The target is a SpaA-like prealbumin fold domain-containing protein from Listeria grayi. The site spans several strands and their neighbouring loops, with hydrophobic side chains flanked by charged ones.

Target sequence: MTKGLLPGKYTIIETKAPPGYLRNTTAQNIIITENSLKPLEIVMINKPILGSVELIKKDAAAASKKLKGAEFKLLSKDGKTLKPQLLTDKEGKIIVRDLLPGEYIFKETKAPKGYLLSKVPLAFTIESNQTKTIKLIALNKKIKKKG

The binder is an antibody Fv, starting as: VH: QVQLQQSGPGLVKPSGTLSLTCAVSGASVTSPFWWSWVRQSPGRGLEWIGGIYGDGDTLYSPSLKSRVTMSVDQPKNQFSLHLTSVTAADTAVYYCARWTRTSQYWGQGTLVTVSS VL: DIQLTQSPSSLSVSVGDRVTITCRASQAIGLYLAWYQQKPGKAPKLLLYAADILASGVPSRFSGSGSGTDFTLTISSLQPEDFATYYCQHYDDLLFFGGGTKVEIK

Numbering is sequential along each chain. Binder residues carry VH or VL, and unlabelled residues are the target's. All structures and changes in binding are computed predictions, unconfirmed by measurement.

Initially, CDR-H3 lies along the target's V120 to A123 stretch, CDR-H1 meets K77, D78 and I105, and VL covers A60, I137 and L139. Each candidate makes its swaps in the parent sequence, meaning the best design so far.

## Candidate 1

Does VH T100K/R101Y with VL A50M/Y91F weaken or strengthen association with the target?

Prediction: Weakens it greatly. In the parent, these CDR-H3 residues and VL Y91 together cover V120, P121 and A123, while VL A50 grazes I137 and L139. The variant has no reliable modelled pose, and no single swap can be blamed.

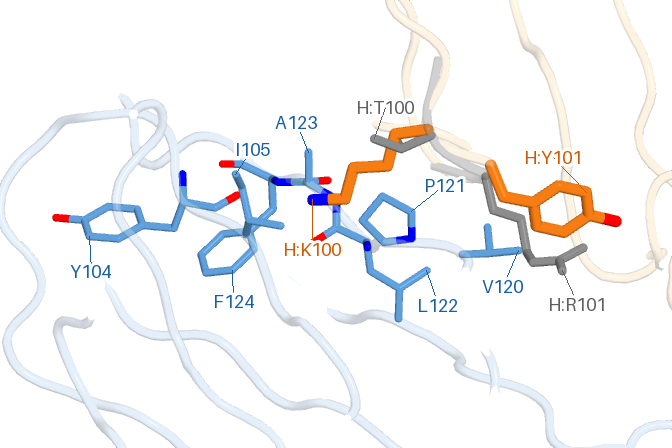
VH R101Y/T100K laid onto the parent's pose near V120, P121 and A123, with old side chains gray, new ones orange and target residues blue. In every panel, a dashed line is a polar contact in that particular model; a bond that most other predictions lack is treated as absent in the text.

## Candidate 2

If VH P32F/F33T/T100L and VL Y32F are introduced, does binding suffer?

Prediction: Yes, severely. The parent's VH P32 and VH F33, in CDR-H1, both rest against I105. Moving the aromatic ring one position earlier may spoil that fit, but the new complex is too uncertain to tell.

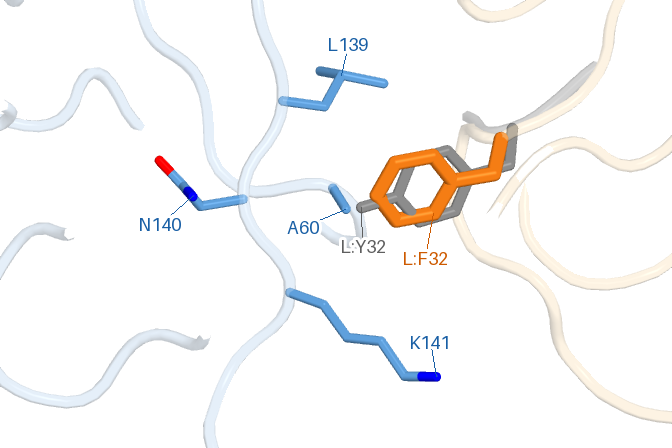
VL Y32F beside A60, L139 and K141.

## Candidate 3

Is the interaction likely to be reinforced by VH P32G/F33Y with VL Y32F?

Prediction: No, likely badly undermined. These swaps loosen the backbone and add a hydroxyl near I105, and remove a hydroxyl from the CDR-L1 ring facing A60, L139 and K141. Without a dependable pose, the cause stays open.

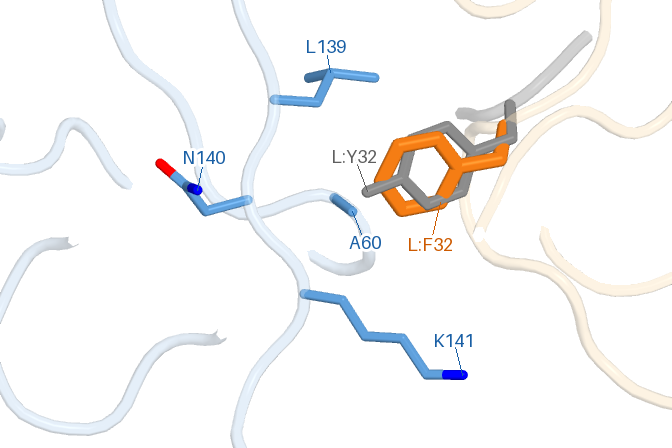
VL Y32F with A60 and the L139 to K141 segment.

## Candidate 4

Does VH Y105R weaken or strengthen the association?

Prediction: Strengthens it. The CDR-H3 tyrosine only brushes E103, whereas arginine forms a salt bridge with it, the likely source of the gain. Elsewhere, VH W34 gains a hydrogen bond to the K119 backbone and VH P32 reaches L75, while VH Y53 leaves P121. This becomes the parent sequence.

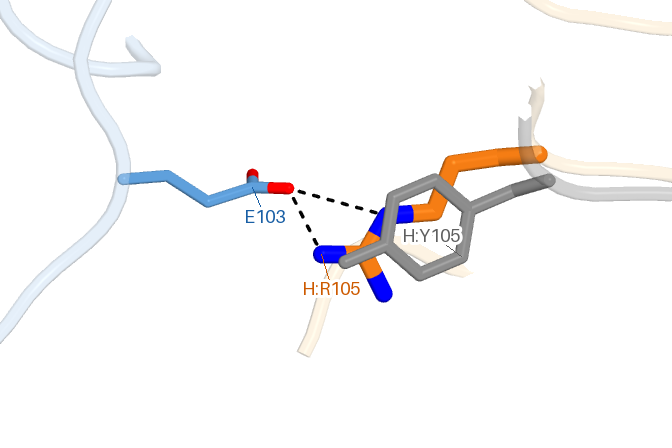
VH Y105R beside E103.

## Candidate 5

Would binding suffer with VH D55E/W99S and VL L31V?

Prediction: Yes, heavily. In the parent, VH D55 pairs with K119, VH W99 skims P121, and VL L31 nestles among A60, A63 and L139. A longer acid or shorter hydrophobic group could fit less well, though the variant cannot be placed with confidence.

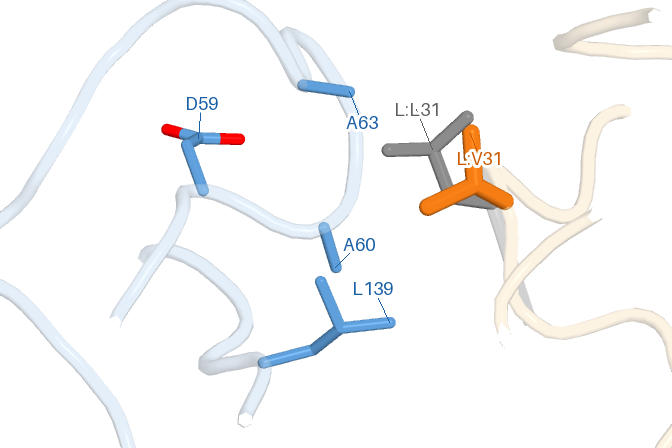
VL L31V near A60, A63 and L139.

## Candidate 6

Is VH T102I likely to reinforce the interaction?

Prediction: No, likely greatly undermined. This CDR-H3 threonine touches L122 and hydrogen-bonds to the A123 backbone. Isoleucine keeps L122 and adds L136 but loses the bond, and VH contacts with K119 also disappear. The extra hydrophobic contact seems a poor trade for a polar side chain.

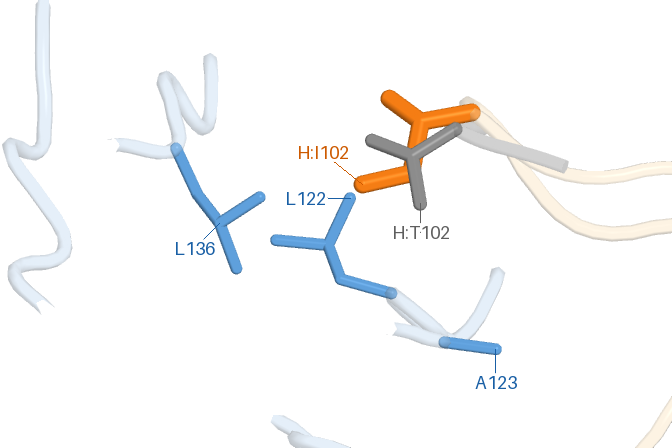
VH T102I among L122, A123 and L136.

## Candidate 7

Does VH W99R weaken or strengthen the association?

Prediction: Weakens it. The tryptophan has only glancing contact with P121, and arginine finds no lasting partner. VH W34, VH Y53 and VH D55 all lose interactions with K119, so the ring may help by supporting neighbouring binder loops.

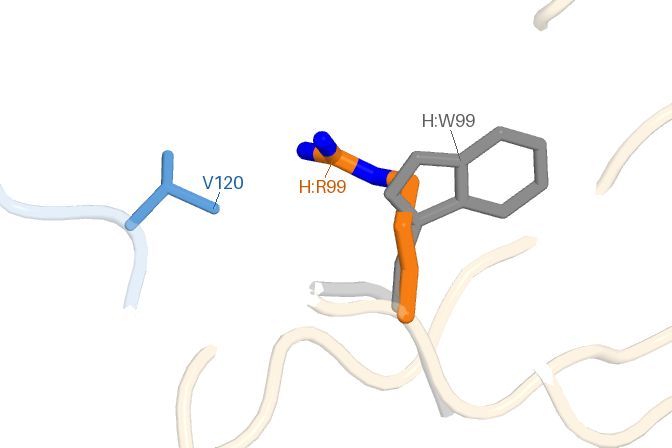
VH W99R near V120.

## Candidate 8

If VH S28L/P32R and VL L31F are made, does binding suffer?

Prediction: Yes, sharply. In the parent, VH S28 grazes D78, VH P32 meets L75 and K107, and VL L31 sits against A60, A63 and L139. Added bulk, or positive charge near K107, could be responsible, but no trustworthy pose emerges.

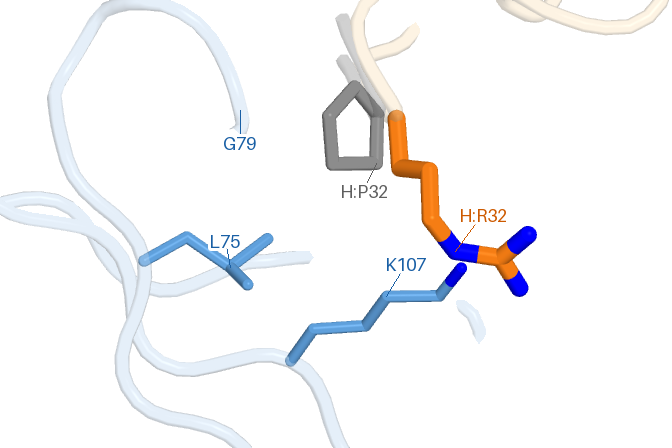
VH P32R laid onto the parent's pose near L75, G79 and K107.

## Candidate 9

Is the interaction likely to be reinforced by VH T100G?

Prediction: No, likely severely undermined. Threonine fits against P121 and A123, whereas glycine hardly reaches V120 and P121. VH F33 picks up the vacated contacts, but the interactions around K119 rearrange and its salt bridge to VH D55 goes. The small branched side chain probably both fills space and steadies CDR-H3.

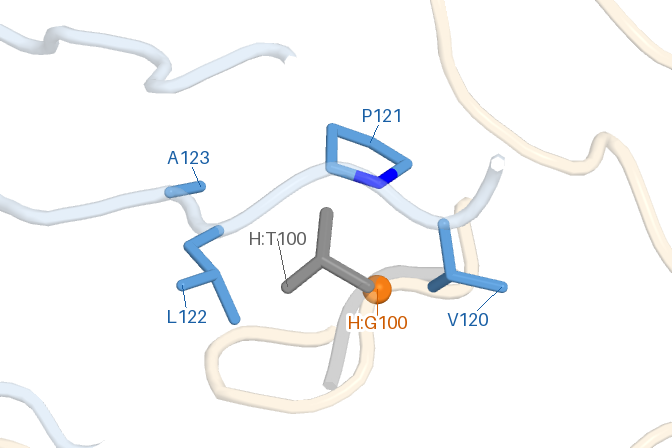
VH T100G along V120 to A123.

## Candidate 10

Does VH Y53N with VL L31N/Y32F weaken or strengthen the association?

Prediction: Weakens it greatly. The parent's VH Y53, in CDR-H2, leans on K119, and VL L31 covers nonpolar A60, A63 and L139. Polar asparagine may suit that patch poorly, although the variant's contacts remain unresolved.

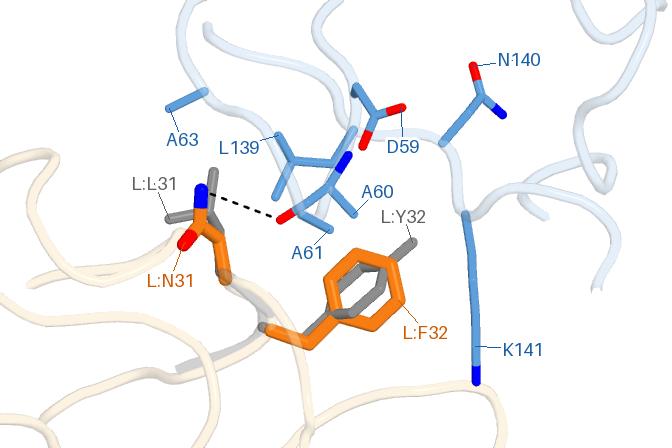
VL L31N/Y32F near A60, A63, L139 and K141.

## Candidate 11

Would binding suffer with VH Y53L/R105Y and VL Y49F?

Prediction: Yes, badly. The swaps remove the ring against K119, the charge paired with E103, and the framework hydroxyl that probably bonds to the I137 backbone. No convincing pose results, and the three effects cannot be separated.

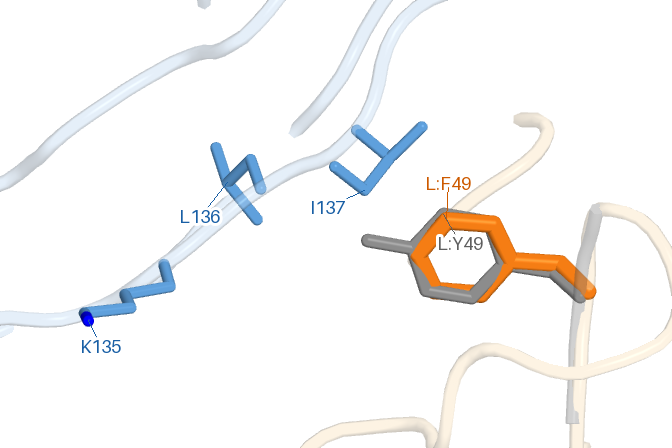
VL Y49F laid onto the parent's pose beside K135, L136 and I137.

## Candidate 12

Is VH P32G/T102N with VL Y32F likely to reinforce the interaction?

Prediction: Yes, likely reinforced. VH N102 keeps the L122 contact and the A123 backbone bond that isoleucine loses. VL F32 still meets A60, L139 and K141, suggesting that the ring suffices. VH G32 gives up proline's contacts with L75 and K107.

Nearby, VH F33 gains K77, VH W34 gains V120 and VH T100 gains L122, though the hydrogen bond and salt bridge to K119 are lost. The credit belongs to the swaps as a group, and all three enter the parent sequence.

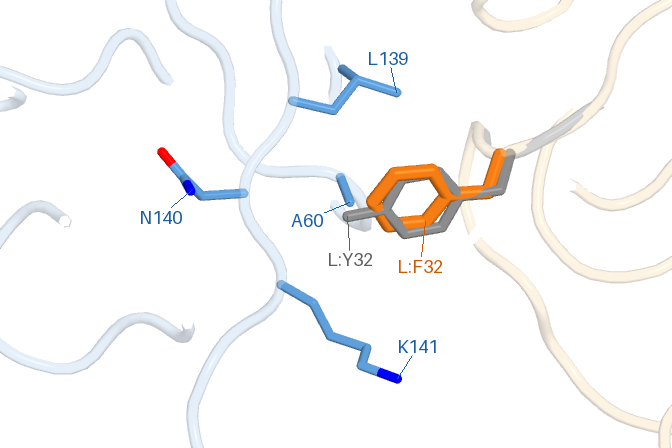
VL Y32F alongside A60, L139 and K141.

## Candidate 13

Does VH F33Y/Y53D/R101K/R105Y weaken or strengthen the association?

Prediction: Strengthens it. VH Y33 retains K77 and I105. VH K101, like arginine, hydrogen-bonds to S118, lies against V120 and L122, and pairs backbones with P121. VH R105 has already lost its hold on E103 in this parent, so reverting it probably costs little. VH D53 drops the K119 contact.

VH W34 now rests on K119 and bonds to its backbone, and VH N102 settles against A123, while hydrogen bonds to K77 are lost. No one swap clearly explains the gain. This becomes the parent sequence.

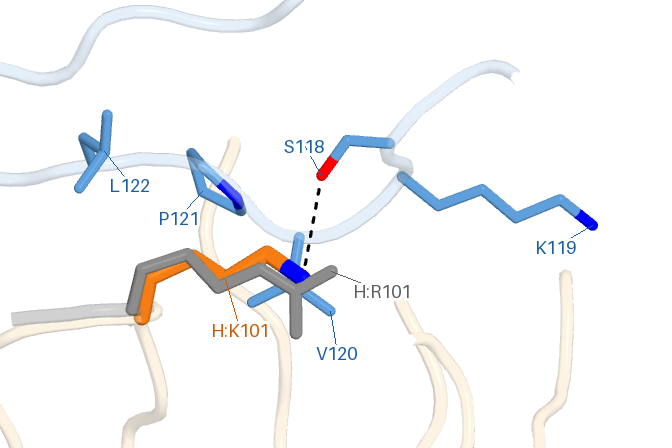
VH R101K along S118 to L122.

## Candidate 14

If VH G32M/Y33E and VL F32M are introduced, does binding suffer?

Prediction: Yes, greatly. VH M32 reaches K107, but VH E33 keeps only I105, losing K77, and VL M32 keeps only A60, losing L139. Flexible chains seem unable to replace the broad surfaces of the two rings, though neither change is tested alone.

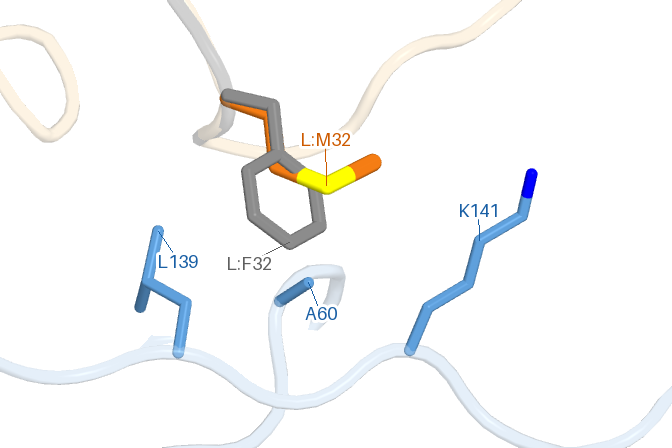
VL F32M near A60, L139 and K141.

## Candidate 15

Is the interaction likely to be reinforced by VH Y33K/K101M with VL L31Y/I53M?

Prediction: No, likely heavily undermined. VH Y33K puts positive charge near K77, and VH K101M removes the amine that may bond to S118. The VL swaps reshape side chains facing L139 and I137. Any of these could matter, as the modelled pose is unreliable.

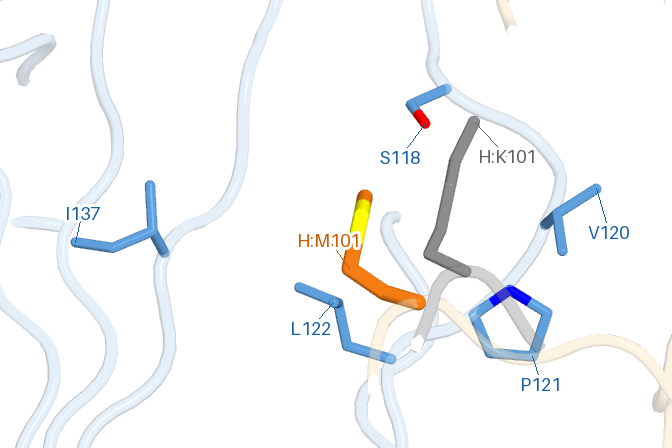
VH K101M laid onto the parent's pose near S118, V120, P121 and L122.

## Candidate 16

Does VH S31E/Y33D with VL A50T/D93E weaken or strengthen the association?

Prediction: Weakens it greatly. In the parent, VH S31 touches D78, VH Y33 covers K77 and I105, VL A50 meets I137, and VL D93 skims L117 and K119. Repulsion from D78 and loss of the ring are plausible causes, with no firm pose to check them against.

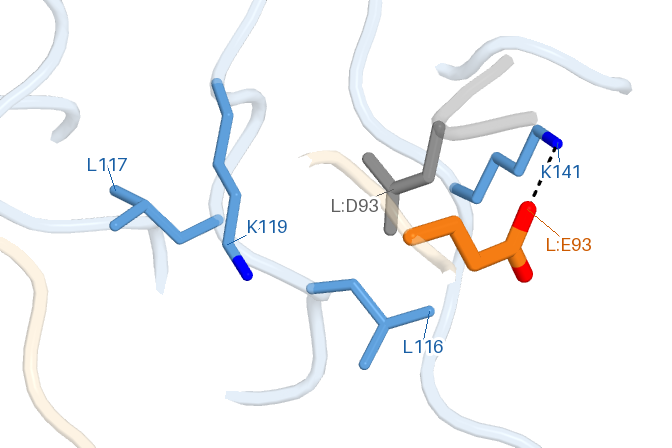
VL D93E near L117, K119 and K141.

## What this target wants

The best design is candidate 13, predicted to bind far better than the start. It carries VH P32G/F33Y/Y53D/R101K/T102N and VL Y32F.

Final sequence: VH: QVQLQQSGPGLVKPSGTLSLTCAVSGASVTSGYWWSWVRQSPGRGLEWIGGIDGDGDTLYSPSLKSRVTMSVDQPKNQFSLHLTSVTAADTAVYYCARWTKNSQYWGQGTLVTVSS VL: DIQLTQSPSSLSVSVGDRVTITCRASQAIGLFLAWYQQKPGKAPKLLLYAADILASGVPSRFSGSGSGTDFTLTISSLQPEDFATYYCQHYDDLLFFGGGTKVEIK

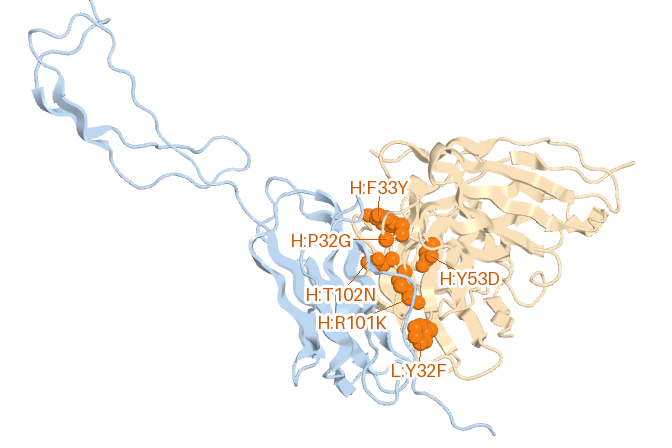
The final complex, with the target pale blue, the binder pale orange and side chains that differ from the start as orange spheres.

This design contains every swap from candidate 3, so a poor combination does not rule out its parts in another setting.

The predictions favor a CDR-H3 that follows S118 to A123 closely: threonine at VH 100, a long, positively charged side chain at VH 101, and a small hydrogen-bonding one at VH 102. Around it, they favor aromatic rings at VH 33 against K77 and I105, VH 34 against K119 and V120, and VL 32 against A60 and L139. The unchanged VL L31, VL Y49, VL A50 and VL I53 cover the nonpolar surface around I137 and L139, while salt bridges join VH R98 to E103 and VL D92 to K141.

Single swaps argue against glycine at VH 100, isoleucine at VH 102 and arginine in place of VH W99. Less directly, the combined swaps argue against replacing VL L31 or giving up the rings at VH 33 and VL 32.